# Reading substitutions at an antibody interface with ribosomal protein eL33

The target is large ribosomal subunit protein eL33 from Tetrahymena thermophila.

Target sequence: MAKTSTSPVAPTRLWVKAAFTGFRRSKHTQNSNQALLKLQNVNTKEDVAFYQGKRVVYIYKGQKKNGSNYRTIWGRIGKAHGNNGVAVARFAHNLPPQAIGSVLRVMLYPNRA

Starting antibody Fv, numbered sequentially along each chain: VH: QVQLQESGPGLVKPSETLSLTCTVSGFSDDEFFDHWVRQAPGKGLEWLGVISDEGNTAYNTPFTSRLTISVDTSKNQFSLKLSSVTAADTAVYYCARQQHLALKHWGQGTLVTVSS VL: EIVLTQSPDFQSVTPKEKVTITCRASQSVRKSLHWYQQKPDQSPKLLIKHATYLDSGIPSRFSGSGSGTDFTLTINSLEAEDAATYYCQQNQELPLTFGQGTKLEIK

The two are predicted to dock like this:
């Protein structure tokens, strides 16, 4: 049987939602490379630990490049921030401030090159 | 309070399709990941695959050509179809719901025997 | 695929004794390693998640340790109800895999 493998947007990754709520701040500075993410259905700092090290992606629409309108900024989930299910994440490039309020994707399983 | 229950025929003939449904009840979030796991008599646990609430799937490598997992969120059900079965597919089949990356909630299991 | 190897396969133990079960992964799973208990004719029951965290309602005599490739489940003072088969399971990467199981029996 000849099977076409074309699925225009067949997601092959499993992920959970995280809301980007702002940047981590110190008393006198904003750490723009440290984003605060509220992990969906995660309500304690102990539960954040299960997600540490997972990759997270911000997907946004940009200028068309290489046939795609979508661009990504990848990061990783770090330690809990506070006790209410918020994690600090570090991204390869700082998230734009206009991304605050956006829903990001926390990848449950590694993506091999 | 989340409860899972497997249902389906307990006997399937070789070369036919094994079909099971898992019904989920109790409080649950609208985001979930549900798994099928099986256990041949006297053997260990074998992961078959997972499906998300959005219908995204991943299957264990030996089953990619024979296994289909689907979800019907309106009925709080997800299902398994395994085609072209042989005696090697005789097992207790469990459905399970993930919590924070671990398989927290399990059904009771249902034995499916593949026999002529 | 990550292979999980448990040791021992079988152990006959006396109540009140300390029991140690090991699980070795063929490559690092960091802390994405979980332990399940399965009593005869029952479904698996989650005991320990993320290597070291007891699931809700699990007695404190159970504990887990380890990271990377070497993990241990410990039952500090065995009770008769702990006679069961124990499985480790990784979810660092797909496919999810289980160890072959360790059966504990009461002498």

All structures and outcomes here are computed predictions, not laboratory measurements.

## 1. VH E31Q

VH E31Q, in CDR-H1, is predicted to improve binding. The glutamate forms a salt bridge with target K17 and lies against K17 and Q40. Glutamine instead hydrogen-bonds to the backbone of target W15 and K17 and rests on V16, while neighboring VH D30 takes over the salt bridge and bonds to target Q40. An amide can both donate and accept hydrogen bonds, which probably suits this exposed strand backbone. The mutant becomes the incumbent, the design on which further substitutions are made.

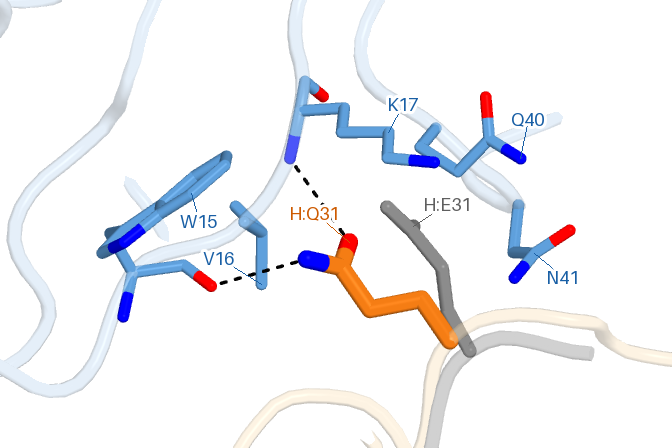
VH E31Q beside target W15, V16, K17, Q40 and N41, with the old side chain gray, the new one orange and the target residues blue. Dashes in these pictures mark polar contacts in a single prediction; only those that persist from model to model count as bonds in the text.

## 2. VH Q31N, F33Y and N56Y

The combination of VH Q31N, F33Y and N56Y scores far below the incumbent. Beforehand, VH Q31 bonds to the target backbone, VH F33 sits against target L14, V16 and L108, and VH N56 in CDR-H2 grazes target residues 12 to 15. The mutant cannot be placed reliably, so its contacts are unknown. A shortened amide or a hydroxyl in a hydrophobic patch could be costly, but no single substitution can be blamed.

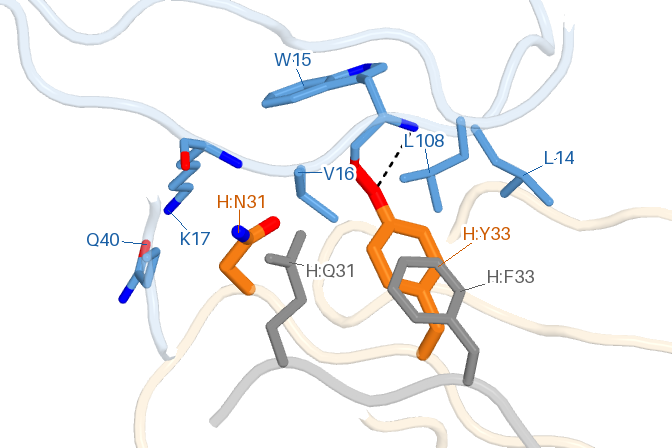
VH Q31N and F33Y with target L14, W15, V16, K17, Q40 and L108.

## 3. VH D30L

VH D30L, in CDR-H1, is predicted to be neutral, and the incumbent stays. Leucine gives up the salt bridge to target K17 and the hydrogen bond to Q40 without finding a lasting partner. New contacts from the CDR-H2 region to target K3, S5 and R13 may compensate.

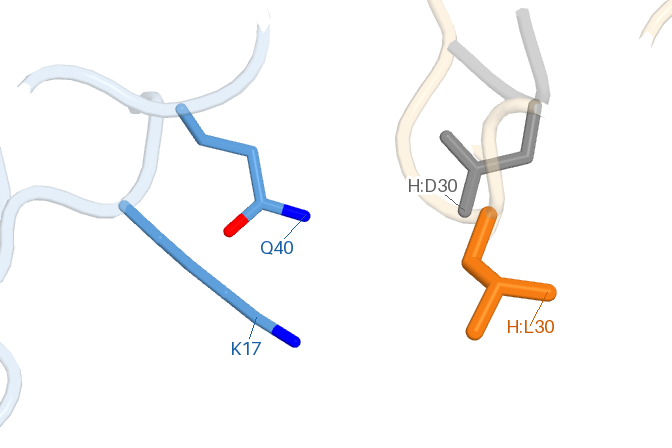
VH D30L with target K17 and Q40.

## 4. VL L94I

In CDR-L3, VL L94I scores level with the incumbent and is not kept. Both isomers lie against target Y109, suggesting that this contact tolerates either branching pattern. The salt bridge from VH D30 disappears, while VH N56 engages target R13.

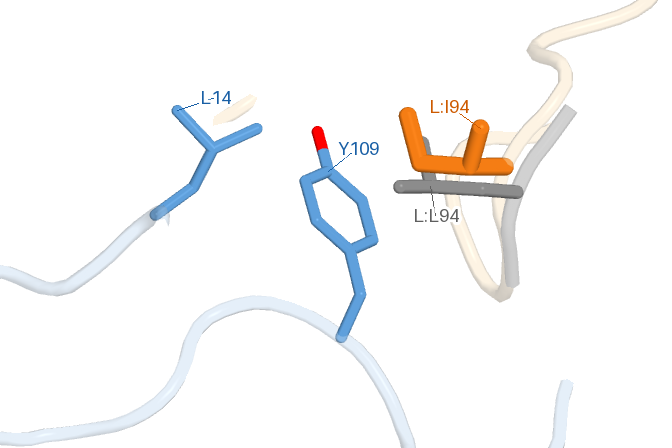
VL L94I with target L14 and Y109.

## 5. VH D29I, VH L101G and VL S32N

Together, VH D29I, VH L101G and VL S32N are computed to be favorable. VH position 29 loses its contact with target N41. In CDR-H3, glycine removes a leucine that touched target F50 and L108, while in CDR-L1 asparagine reaches F50 where serine had no stable contact. VL K49 moves from target F50 to a salt bridge with D47. This rearrangement along the target helix may underlie the gain, though the individual contributions are unresolved. All three substitutions are carried forward.

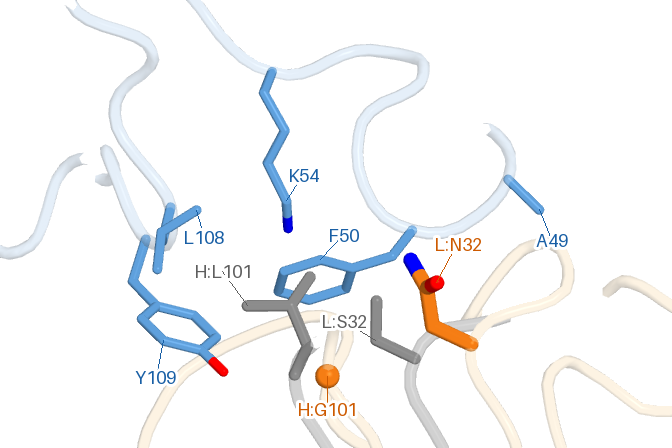
VH L101G and VL S32N with target A49, F50, K54, L108 and Y109.

## 6. VL R30S

VL R30S, in CDR-L1, is predicted to impair binding and is dropped. Arginine only brushes target Q52 and G53, and serine only brushes A113, so local contacts explain little. VH D30 also loses its bonds to target K17 and Q40, but that loss is tolerated in mutant 3.

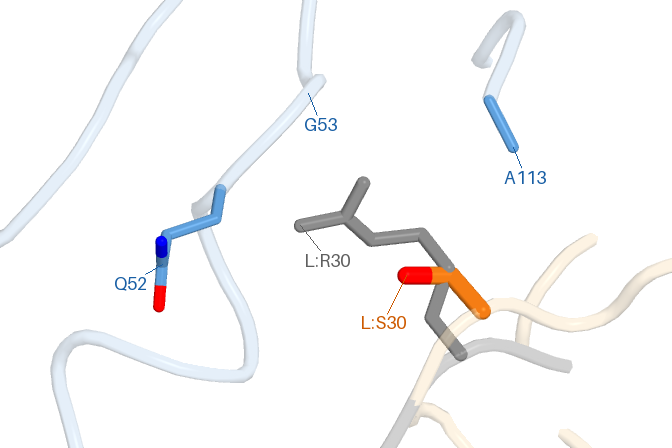
VL R30S with target Q52, G53 and A113.

## 7. VH Q98M, VH G101L and VL N32S

Combining VH Q98M with the reversions VH G101L and VL N32S is predicted to be neutral. The restored leucine meets target L108, the serine lets go of target F50, and VH H100 regains contact with F50. At VH position 98, in CDR-H3, either side chain only skims target L108 and Y109. More than one arrangement around target F50 seems workable, although the methionine prevents a clean reading of the reversions. The incumbent is unchanged.

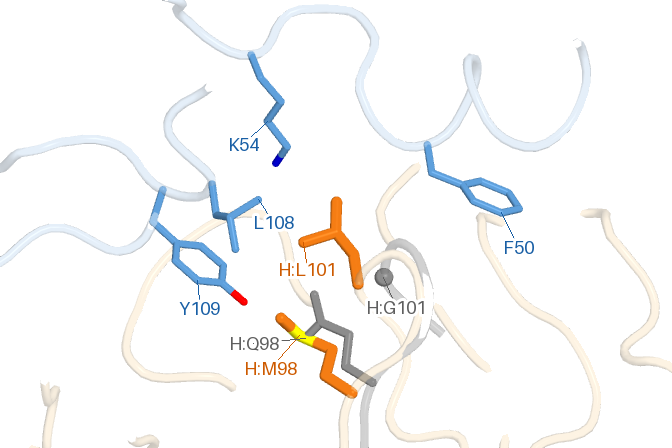
VH G101L and Q98M with target F50, K54, L108 and Y109.

## 8. VH D30S

VH D30S scores about the same as the incumbent and is not adopted. Serine keeps the hydrogen bond to target Q40 but cannot form the salt bridge to K17. Taken with mutant 3, this suggests that the charge pair adds little net benefit, as is common for salt bridges exposed to water.

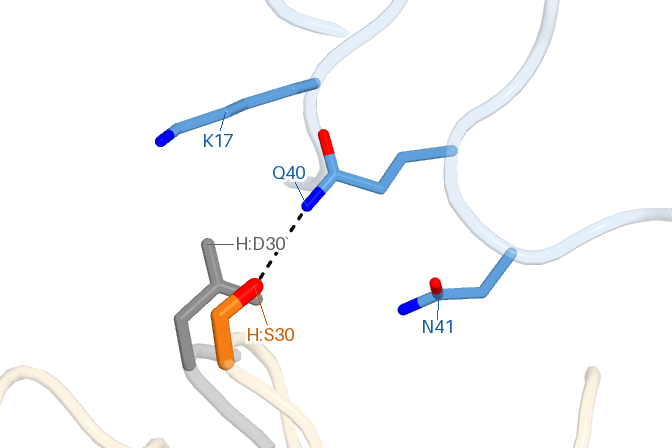
VH D30S with target K17, Q40 and N41.

## 9. VH H100I

The CDR-H3 substitution VH H100I is predicted to be deleterious. Histidine nestles among target N41, V42, D47 and Y51, hydrogen-bonding to Y51 and the N41 backbone. Isoleucine touches only target D47 and F50, and VL K49 and VL H50 lose their polar links to D47. The site appears to need a flat ring with hydrogen-bonding nitrogens, which aliphatic bulk cannot imitate. Histidine stays.

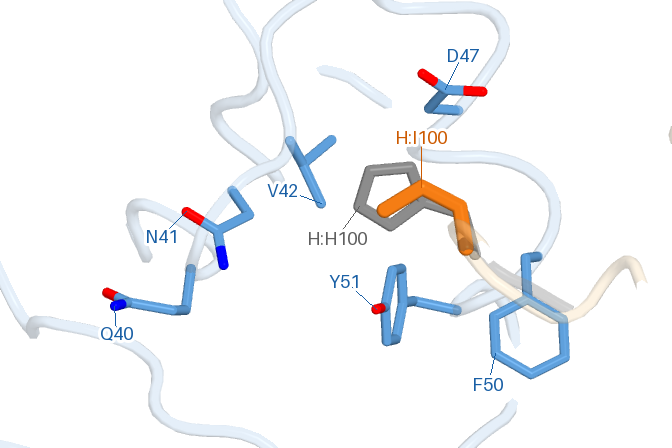
VH H100I with target Q40, N41, V42, D47, F50 and Y51.

## 10. VL R30L

VL R30L is predicted to be neutral, so arginine remains. Leucine trades glancing contacts with target Q52 and G53 for packing against A113, and VL Q92 gains a hydrogen bond to target N111. A positive charge thus seems unnecessary here. The contrast with serine may reflect the larger nonpolar surface of leucine and arginine.

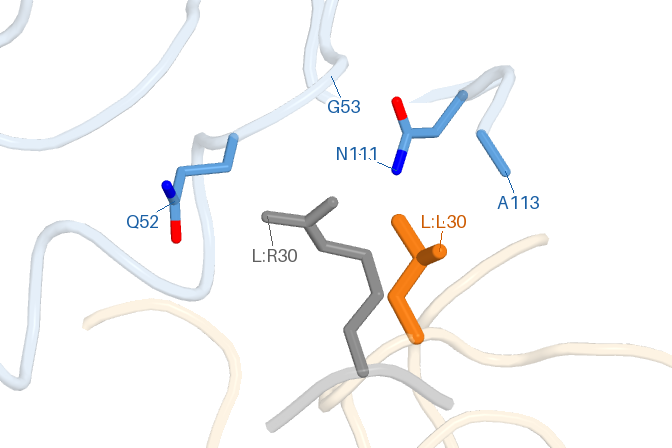
VL R30L with target Q52, G53, N111 and A113.

## 11. VH Q31V

VH Q31V is computed to be unfavorable and is set aside. The valine side chain cannot hydrogen-bond to the backbone of target W15 and K17, and it scarcely reaches V16, Q40 and N41. Adjacent VH D30 loses its polar contacts too. As in mutant 1, the likely lesson is that this strand suits a long side chain ending in an amide.

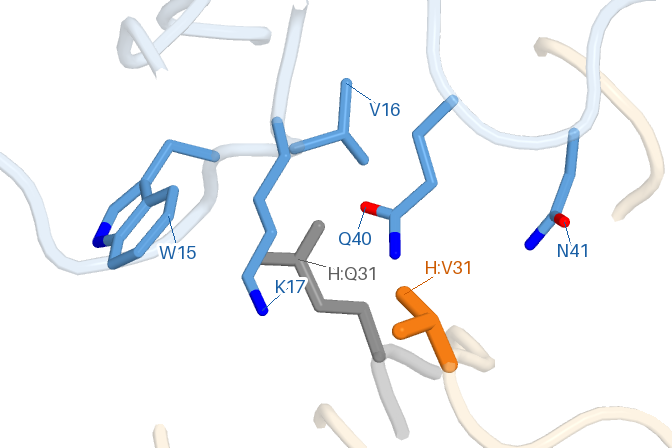
VH Q31V with target W15, V16, K17, Q40 and N41.

## 12. VL N91S

VL N91S, in CDR-L3, scores above the incumbent and replaces it. Asparagine presses against target F50, whereas serine makes only light contact with F50 and Y109. VH H100 now adds target F50 to its partners. The smaller side chain plausibly leaves room for the two rings to meet, so giving up one contact may allow a better one.

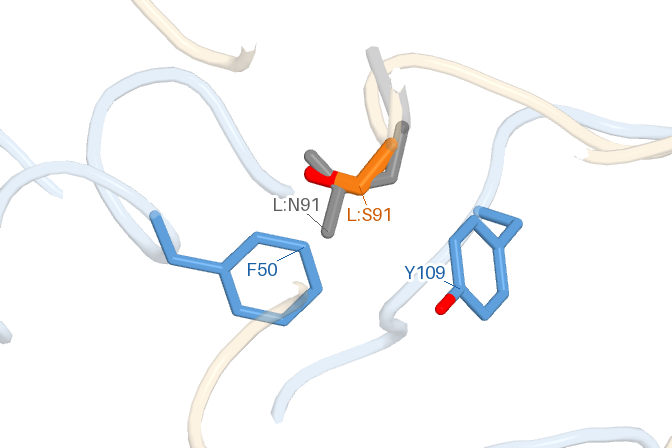
VL N91S with target F50 and Y109.

## 13. VH E54I, VH G55F and VL R30N

The mutant carrying VH E54I, VH G55F and VL R30N is predicted to impair binding and is discarded. The two CDR-H2 positions, previously at most loosely engaged, gain contacts: isoleucine with target W15, and phenylalanine with target K3 and S5. VL N30 has no persistent partner. Meanwhile VH Q31 loses its bond to the target W15 backbone and its packing on K17, and VH D30 loses its salt bridge. The added bulk may disturb CDR-H1, but shortening VL R30 could also contribute, as mutant 6 suggests.

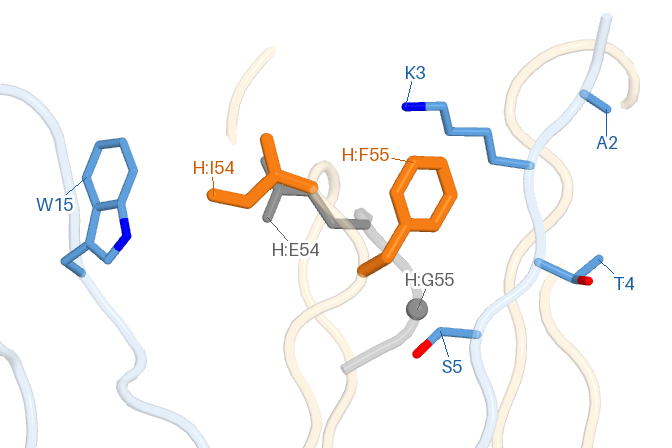
VH G55F and E54I with target A2, K3, T4, S5 and W15.

## 14. VL Q92Y

VL Q92Y, in CDR-L3, scores on a par with the incumbent and is not retained. Like glutamine, tyrosine stays at the fringe of target K54 and Y109, apparently finding no pocket for its ring. Contacts shift elsewhere without net effect, including a new salt bridge from VH E54 to target K3 and a lost hydrogen bond from VH Q98 to target Y109.

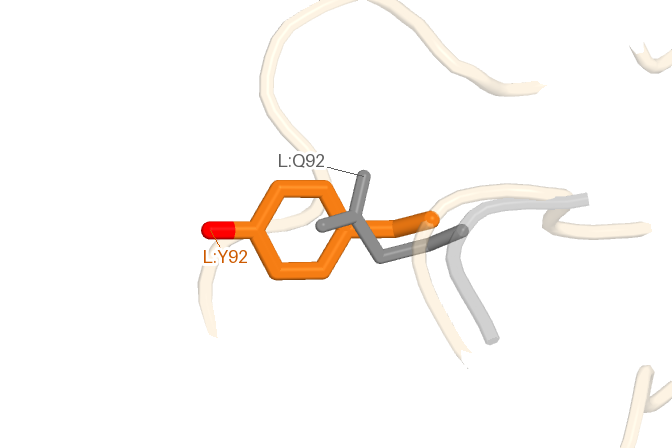
VL Q92Y, with no target residue near enough to be drawn.

## 15. VH T57F

The prediction for VH T57F, in CDR-H2, is neutral, and threonine stays. Threonine has no regular partner, while phenylalanine leans on target K3 and bonds through its own backbone to target T12. However, VH D30 loses its bonds to target K17 and Q40, and VH Q31 no longer packs against K17. Gains in one loop may be offset in the other.

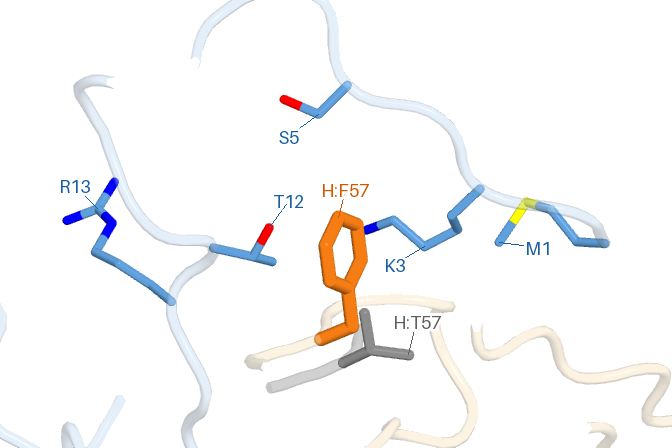
VH T57F with target M1, K3, S5, T12 and R13.

## 16. VH N56T

VH N56T is predicted to leave binding about unchanged and is not carried forward. In the incumbent, asparagine lies against target R13 and hydrogen-bonds to its backbone. Threonine contacts target T12 and L14 instead, apparently an even exchange.

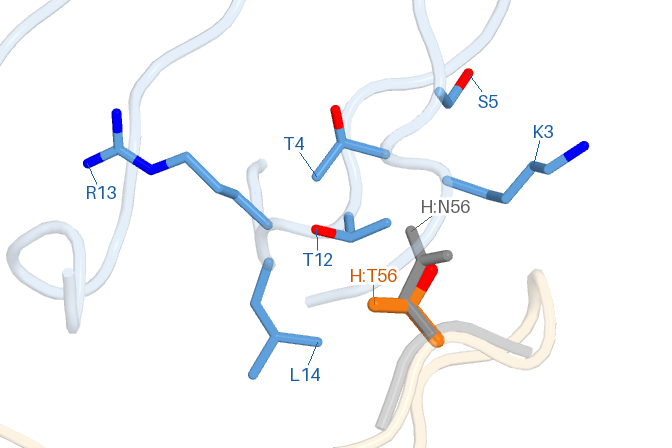
VH N56T with target K3, T4, S5, T12, R13 and L14.

## The resulting design and what the target favors

The best design overall is mutant 12, which scores far above the start and has a confidently predicted interface. It carries VH D29I, E31Q and L101G, together with VL S32N and N91S.

Final sequences: VH: QVQLQESGPGLVKPSETLSLTCTVSGFSIDQFFDHWVRQAPGKGLEWLGVISDEGNTAYNTPFTSRLTISVDTSKNQFSLKLSSVTAADTAVYYCARQQHGALKHWGQGTLVTVSS VL: EIVLTQSPDFQSVTPKEKVTITCRASQSVRKNLHWYQQKPDQSPKLLIKHATYLDSGIPSRFSGSGSGTDFTLTINSLEAEDAATYYCQQSQELPLTFGQGTKLEIK

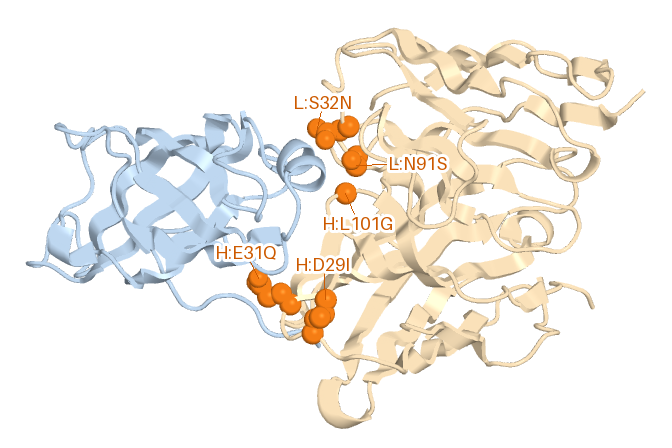
The whole final complex, with the target pale blue, the binder pale orange and the side chains that differ from the start as orange spheres.

The predictions favor two polar anchors. At VH 31, glutamine bonds to the backbone of target W15 and K17 and scores above both glutamate and valine. At VH 100, histidine bonds to target N41 and Y51 while fitting against V42, D47 and F50. VH F33 covers the hydrophobic patch of target L14, V16 and L108, although it is never varied alone.

Around the target helix, the predictions favor a small residue at VL 91, probably to leave space beside target F50. VL N32 touches that ring, VL K49 and H50 supply polar partners for target D47, and VL Y53 rests on target E46. Either leucine or isoleucine at VL 94 serves against target Y109, and arginine or leucine is preferred to serine at VL 30. VH 30, 56 and 57 and VL 92 tolerate the single substitutions tried.

The predictions argue against replacing either anchor with a branched aliphatic residue, and against combining VH Q31N, F33Y and N56Y. They also show no benefit in the mutants that add hydrophobic bulk to CDR-H2 near the target's N-terminus, where new contacts come with losses in CDR-H1.